Engineer: The target is a bacterial universal stress protein: MFRHLLVPTDGSELSLAAVERAVAFAKALNARITFFYAQPDFPLPVYGEGALIDPTTPEQFRKAAQEEANTILNSAKEKASEAGVEADTDTVVSDAPADAIIDAAERHGCDLIFIASHGRSGIARLLLGSVTNKVLSHTKLPVLVYR

The starting design is a 67-residue minibinder: QFYFNGGRIVVEIDSDDPDDLRYAVKFVELYYLFRKKGLQLDPNATFEELDELYEKYSDELEEAKKQ

Backbone model:
Amino acid sequence: MFRHLLVPTDGSELSLAAVERAVAFAKALNARITFFYAQPDFPLPVYGEGALIDPTTPEQFRKAAQEEANTILNSAKEKASEAGVEADTDTVVSDAPADAIIDAAERHGCDLIFIASHGRSGIARLLLGSVTNKVLSHTKLPVLVYR
Amino acid sequence: QFYFNGGRIVVEIDSDDPDDLRYAVKFVELYYLFRKKGLQLDPNATFEELDELYEKYSDELEEAKKQ
Repeated sequence: MFRHLLVPTDGSELSLAAVERAVAFAKALNARITFFYAQPDFPLPVYGEGALIDPTTPEQFRKAAQEEANTILNSAKEKASEAGVEADTDTVVSDAPADAIIDAAERHGCDLIFIASHGRSGIARLLLGSVTNKVLSHTKLPVLVYR
Repeated sequence: QFYFNGGRIVVEIDSDDPDDLRYAVKFVELYYLFRKKGLQLDPNATFEELDELYEKYSDELEEAKKQ
């Protein structure tokens, strides 16, 4: 039976609702969860806009991204703990979140992916976000999509 | 709502329907078993049809949960 879910989250409203549903689903399966967040990398400057590159800007971006990852993942783990679901967390820096999600599932030995239909971009309920579409196209694992 | 996309299962869960979680679990458990047996699970199965399948395969589902 399925025993280990990968649950990507980005802290969006839909993603937070998906965490609660993933926890309830994992409890019903007697499965554990790895919550995963792919942090954005520091954007490369565009010519003419690169005047904003200074040592504090990349450091400020990295610090803020790490603090956001901690907030998102600690909140998700707390929801799992409240329901009595075993969970751990993982995060990486990547500009390719779909690849990062698939890789995280392999690294943790997950057998199921539970993912929101879209992330922070706020797409109509019936459309899938670009990350979710790429995961569906490239993973060998079954994928649950929360809408 | 259940469907396949690119040979992968997609299960949509509506937060407003308490039955969606229960039947999503049953569907996924049956999917796990049917995939191992080389059988095709109907993604358009009704909740009643899922209950019938779940009872029909209850012994095998119980064994799969132990592994």

How does it sit?

Analyst: Every structure and outcome here is a computational prediction, not a measurement. The binder's second strand runs alongside the target's last strand, with binder V11 hydrogen-bonding to the backbone of target V145 and binder E12 forming a salt bridge with target R147. The binder's first helix covers a hydrophobic patch of target M1, F2, A24, F25, A28 and L29, while its tail reaches target R3. From here on, residues are the binder's unless marked as the target's.

Engineer: What about I9L/S15E? I9 rests on target P142, and loop residue S15 contacts target R21 and Y146.

Analyst: This variant is predicted to be neutral, so the start remains the template. L9 trades its packing for a backbone bond to target V143, and E15 keeps only target Y146. Gains and losses may cancel.

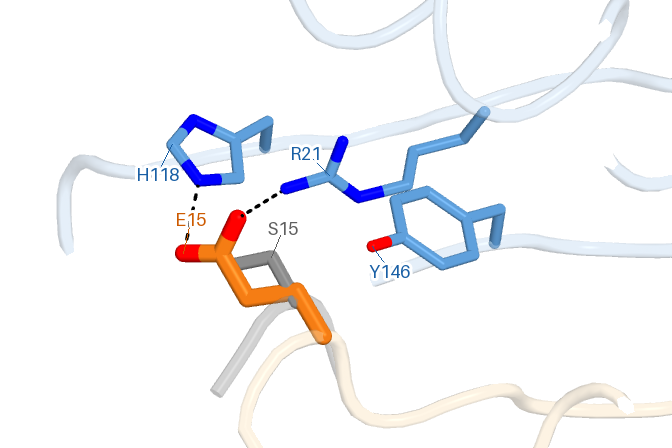
S15E near target R21, H118 and Y146, with the old side chain gray, the new one orange and target residues blue. Throughout, dashed lines are the polar contacts of just the one model drawn; the discussion ignores those that don't recur across predictions.

Engineer: And Q1S/L21F/E29K/K66N? In the first helix, L21 touches target A24 and F25, and E29 touches target M1 and L29. Q1 and K66 make little or no contact.

Analyst: The combination is predicted to be beneficial and becomes the template. F21 also reaches target R21, K29 adds a hydrogen bond to the backbone of target A28, and V11 gains one to target V143. The larger ring plausibly covers the patch better, though no change is isolated.

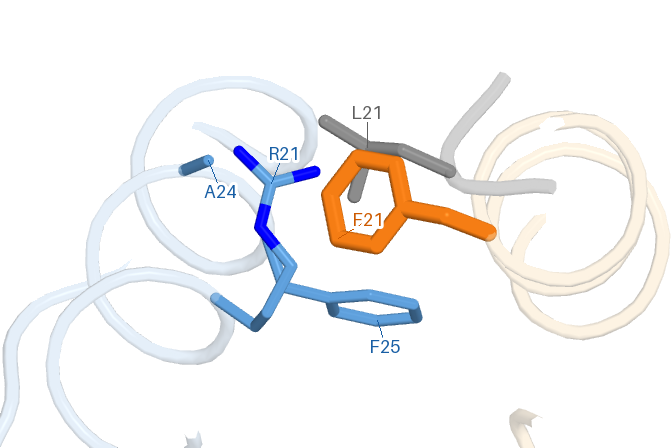
L21F beside target R21, A24 and F25.

Engineer: How does V10F/S15I/Y32W/A64V fare? V10 lies against target L136, and S15 now contacts target R125, Y146 and R147. Y32 covers target M1 and F2, and both Y32 and A64 hydrogen-bond to target M1.

Analyst: The predicted effect is neutral, and the template stays. F10 adds packing on target V145, perhaps offsetting hydrogen bonds lost at 15, 32 and 64.

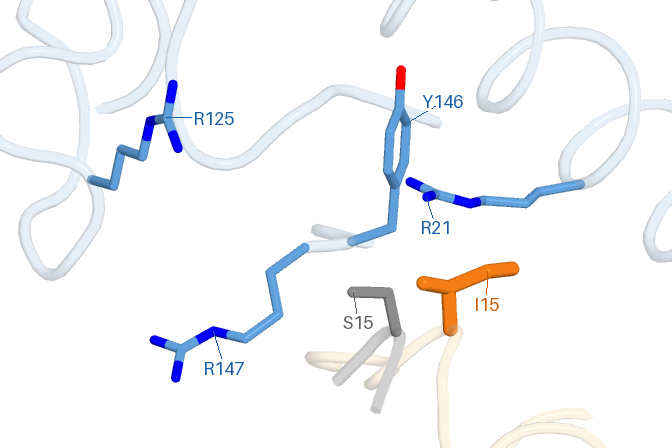
S15I among target R21, R125, Y146 and R147.

Engineer: Consider D16E/K29R/Y31K. D16 pairs with target R125, K29 contacts target M1, A28 and L29, and Y31 leans on target F2.

Analyst: That is predicted to be strongly deleterious. No reliable pose emerges, so contacts cannot explain it. Replacing an aromatic ring with a charge beside target F2 is one suspect.

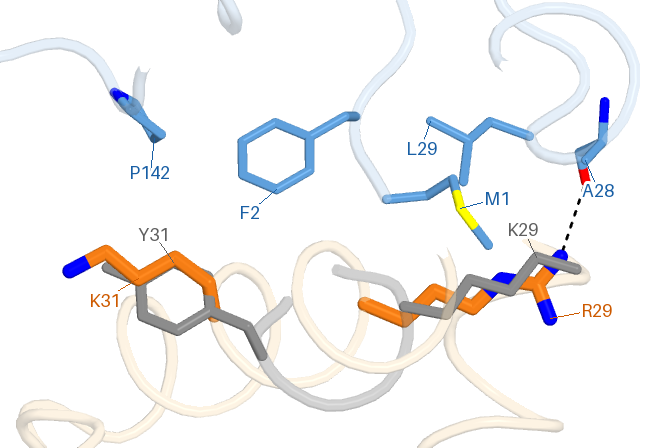
K29R/Y31K with target M1, F2, A28, L29 and P142.

Engineer: What of Y3Q/R8K/D14T, all on the strands? Y3 grazes target L136, R8 lies against target K140, and D14 forms a salt bridge with target R125.

Analyst: The prediction is deleterious. K8 moves to target T139, and both 14 and 15 lose their links to target R125. Neutral threonine cannot replace the charge pairing, which may be the cost.

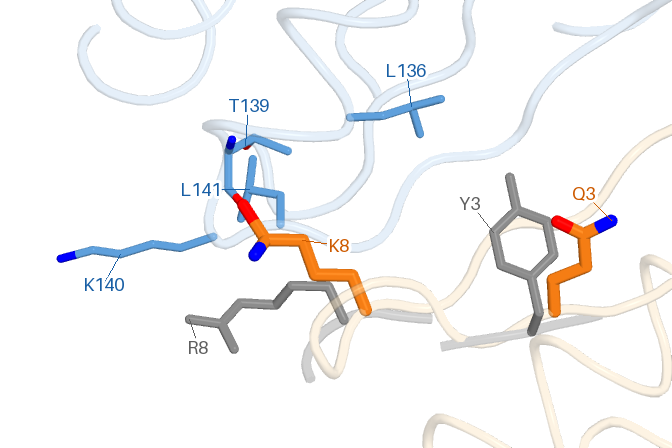
R8K/Y3Q near target L136, T139, K140 and L141.

Engineer: Take S15D/Y32V. S15 bonds to target R125 and the backbone of target R147, while Y32 sits on target M1 and F2.

Analyst: Together they are predicted to be strongly deleterious, despite a salt bridge from D15 to target R21. V32 still packs, but I13 leaves target F114, R35 leaves target F2, and A64 loses its bond to target M1. One new charge pair apparently cannot compensate.

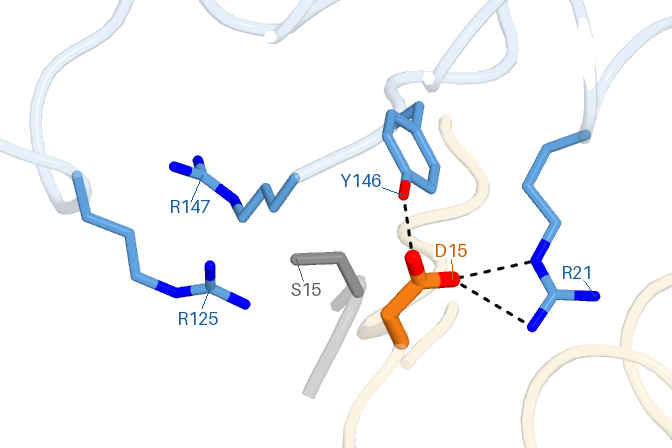
S15D with target R21, R125, Y146 and R147.

Engineer: And Y3L/R8H/R35Y? Y3 brushes target L136, R8 meets target K140, and R35, in the first helix, rests on target F2.

Analyst: This variant is predicted to be deleterious. The pose shifts, H8 bonds to the backbone of target L136 and L141, and neither L3 nor Y35 holds a steady contact. The rearranged strand may fit less well.

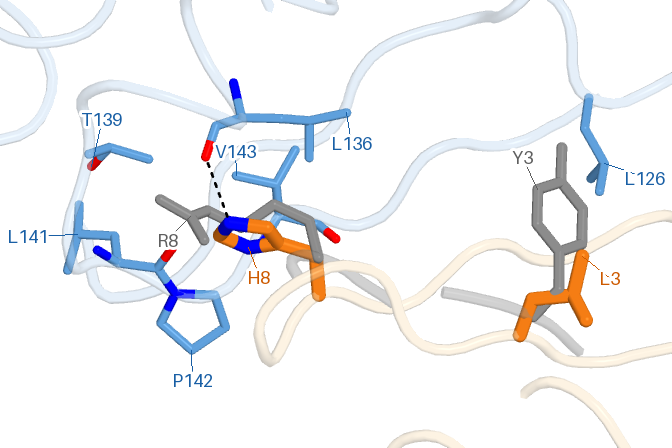
R8H/Y3L near target L136, T139, L141 and V143, with the old binder laid onto the new pose.

Engineer: What happens with D16N/F21R/L61M? D16 pairs with target R125, F21 covers target R21, A24 and F25, and L61, in the second helix, skims target M1.

Analyst: A strongly deleterious result is predicted, without a dependable pose. Arginine at 21 would put a positive charge on a hydrophobic patch beside target R21, a plausible but unisolated cause.

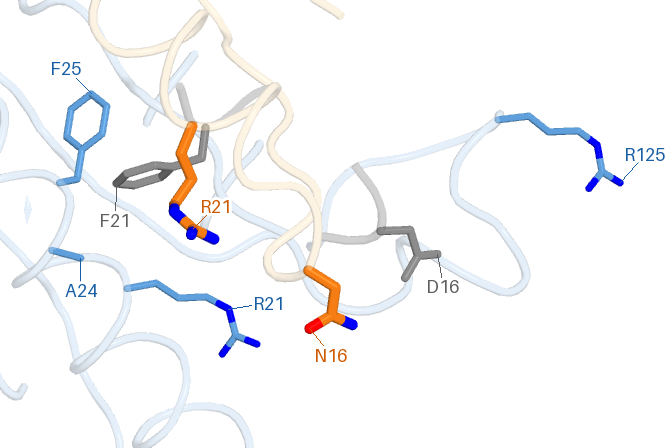
F21R/D16N with target R21, A24, F25 and R125.

Engineer: How about N5D/Y32E/A64L? N5, on the first strand, bonds to the backbone of target L136. Y32 and A64 bond to target M1, and Y32 also touches target F2.

Analyst: These too are predicted to be strongly deleterious. D5 loses its contact, and E32 and L64 merely pack on target M1. A carboxylate probably suits this nonpolar corner poorly.

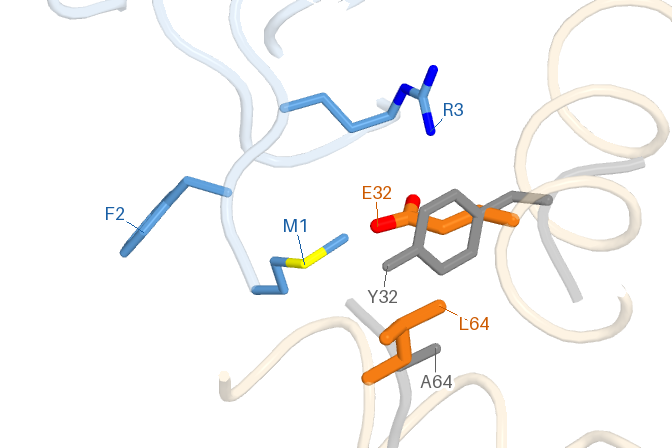
Y32E/A64L beside target M1, F2 and R3.

Engineer: Then V11S/V28I? V11 packs on target L144 and pairs with the backbone of target V143 and V145. V28, in the first helix, touches target F2 and F25.

Analyst: The pair is predicted to be deleterious. The pose moves, and although I28 adds target L29 and L144, S11 has no steady contact. Serine is less hydrophobic and a poorer strand former, which could loosen the pairing.

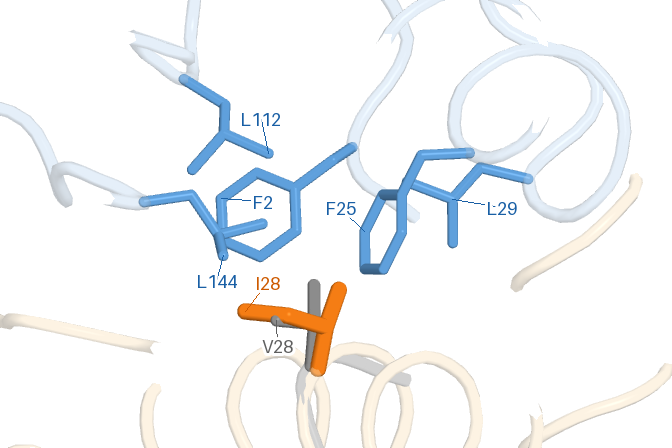
V28I among target F2, F25, L29, L112 and L144.

Engineer: What about N5S/V11T/V28L, starting from those same contacts and N5's bond to target L136?

Analyst: Again the predicted effect is deleterious. T11 and L28 both touch target L144, but the backbone bonds at 11 disappear, as does the contact at 5. Either polarity at 11 or extra bulk at 28 might disturb the strand.

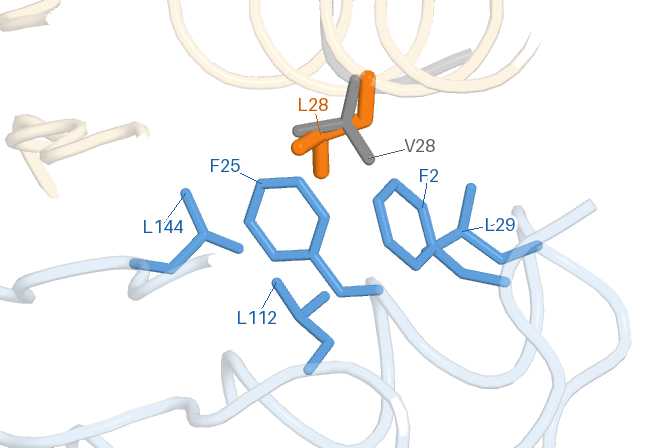
V28L among target F2, F25, L29, L112 and L144.

Engineer: Consider I9L/D16N. I9 touches target P142 and bonds to the backbone of target V143, while D16 pairs with target R125.

Analyst: This is predicted to be beneficial and becomes the template. L9 keeps only the backbone bond, N16 scarcely reaches target R125, and K65 gains a bond to target N30. The contacts do not clearly explain the gain, but the salt bridge at 16 seems dispensable.

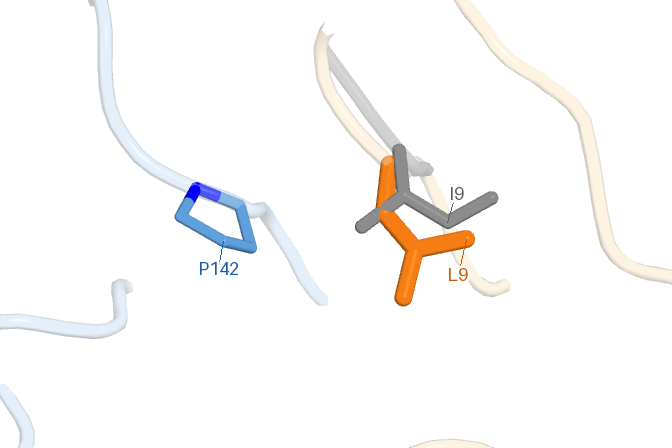
I9L beside target P142.

Engineer: And R8K/R35F/Q67L? R8 now bonds to the backbone of target L136 and T139, R35 rests on target F2, and terminal Q67 grazes target R3.

Analyst: The variant is predicted to be strongly deleterious. K8 keeps one of those bonds and L67 bonds to target R3, but K65 loses packing on target L29 and N30. F35, like tyrosine earlier, loses target F2, suggesting arginine's flexible chain fits better.

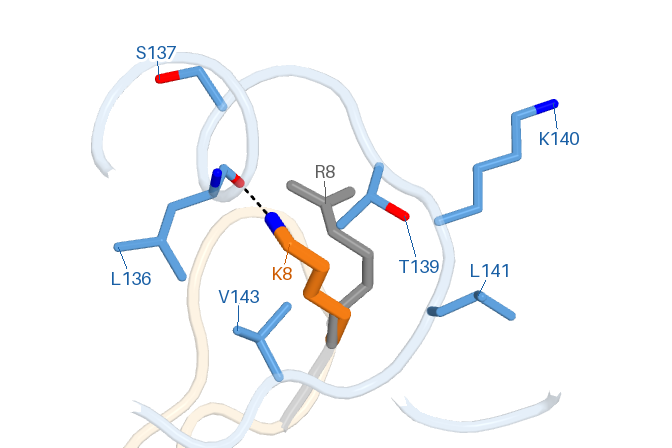
R8K with target L136, S137, T139, K140, L141 and V143.

Engineer: What of R8K/Y32A/L61I? R8 holds that same target loop, Y32 packs on target M1 and F2 with a hydrogen bond to the former, and L61 skims target M1.

Analyst: The changes are predicted to be beneficial, giving a new template. K8 keeps both backbone bonds and adds packing on target L136 and L141. A32 retains both neighbors, and A64 packs on target M1. Alanine may let the helices settle closer, while R8K's mixed results suggest its partners matter.

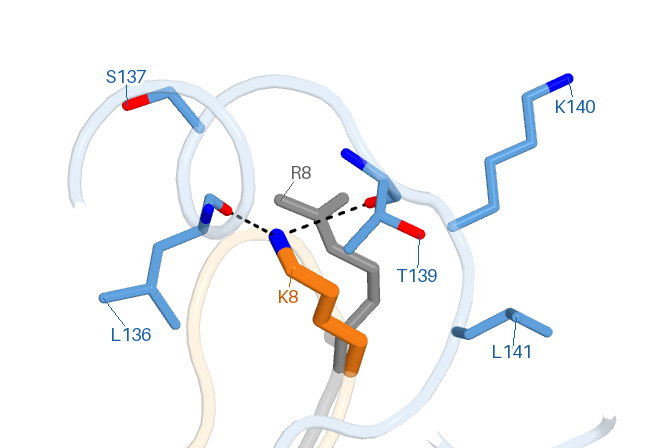
R8K against target L136, S137, T139, K140 and L141.

Engineer: How does V10Y/D14Q/K65R do? V10 touches target L136, D14 pairs with target R125, and K65, in the second helix, lies on target L29 and N30.

Analyst: It is predicted to be deleterious, although Y10 adds target V145 and R65 bonds to the backbone of target K27 and A28. Q14 gives up the salt bridge, as threonine did, making that the likeliest cost.

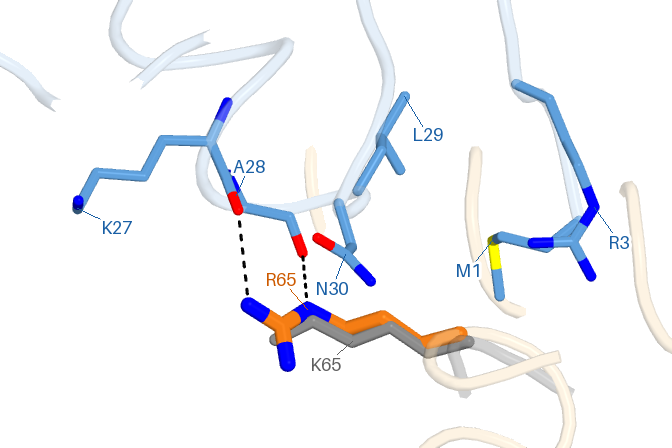
K65R near target M1, R3, K27, A28, L29 and N30.

Engineer: Take A24F/A32Y, both in the first helix. A24 just reaches target F25, and A32 touches target M1 and F2.

Analyst: Strongly deleterious is the prediction. Y32 regains its hydrogen bond, but F24 adds no real contact, and K65 loses its packing on target L29 and its bond to target N30. Tyrosine worked in earlier templates, so crowding by F24 may contribute.

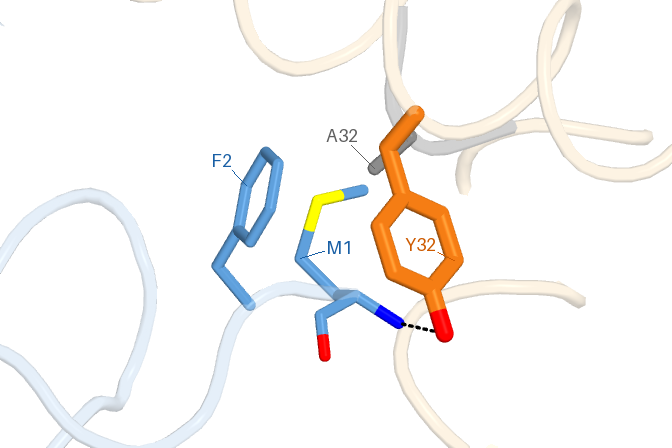
A32Y beside target M1 and F2.

Engineer: And L9V/E12R/I13V/V25L? L9 bonds to target V143, E12 pairs with target R147, I13 packs on target F114 and Y146, and V25 on target F25 and A28.

Analyst: This set is predicted to be strongly deleterious. V9 keeps its bond and L25 adds target L29, but R12 faces the like charge of target R147, V13 loses target F114, and D14 loses its salt bridge. Repulsion and thinner packing probably both count.

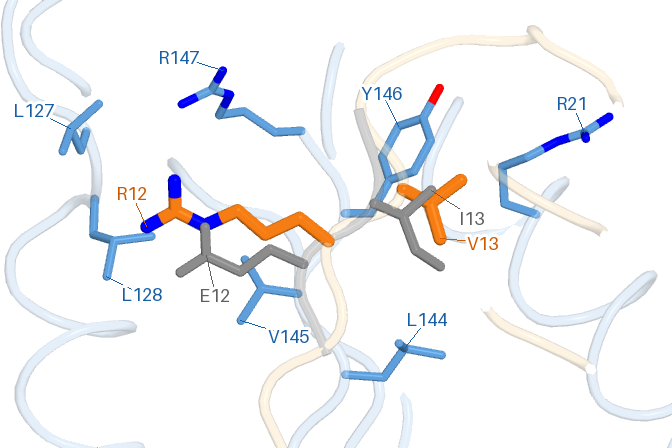
I13V/E12R near target R21, L144, V145, Y146 and R147.

Engineer: Which design comes out best overall?

Analyst: The template carrying Q1S/R8K/I9L/D16N/L21F/E29K/Y32A/L61I/K66N, predicted to be far better than the start, with a confidently modelled interface: SFYFNGGKLVVEIDSNDPDDFRYAVKFVKLYALFRKKGLQLDPNATFEELDELYEKYSDEIEEAKNQ

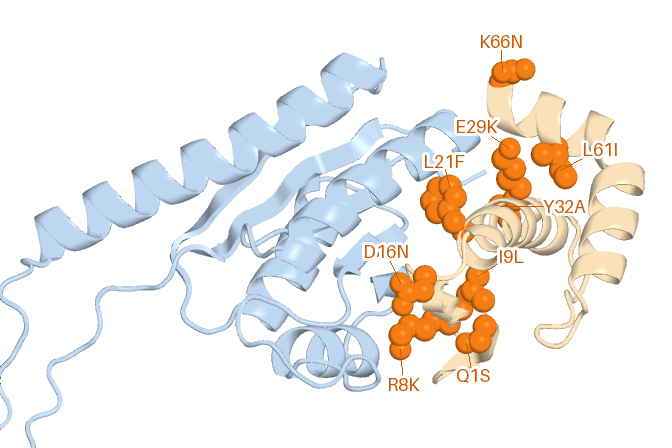
The final complex, with the target pale blue, the binder pale orange and side chains that differ from the start as orange spheres.

Engineer: So what does this target want?

Analyst: The predictions favor a strand paired along target V143 to R147, with hydrophobic V11 and I13 against target L144, F114 and Y146. Acidic residues at 12 and 14 meet target R147 and R125, and lysine or arginine at 8 holds the backbone of target L136 and T139.

On the helix, they favor phenylalanine at 21, valines at 25 and 28, and Y31 over the patch around target F2 and F25. K29, R35 and K65 line its rim, and alanine at 32 suits the final template.

They disfavor a positive charge at 12 or 21, lysine at 31, glutamate at 32, aromatics at 35, bulk at 24, and polar residues at 11 paired with larger ones at 28. Because changes come in groups, each of these preferences is an inference.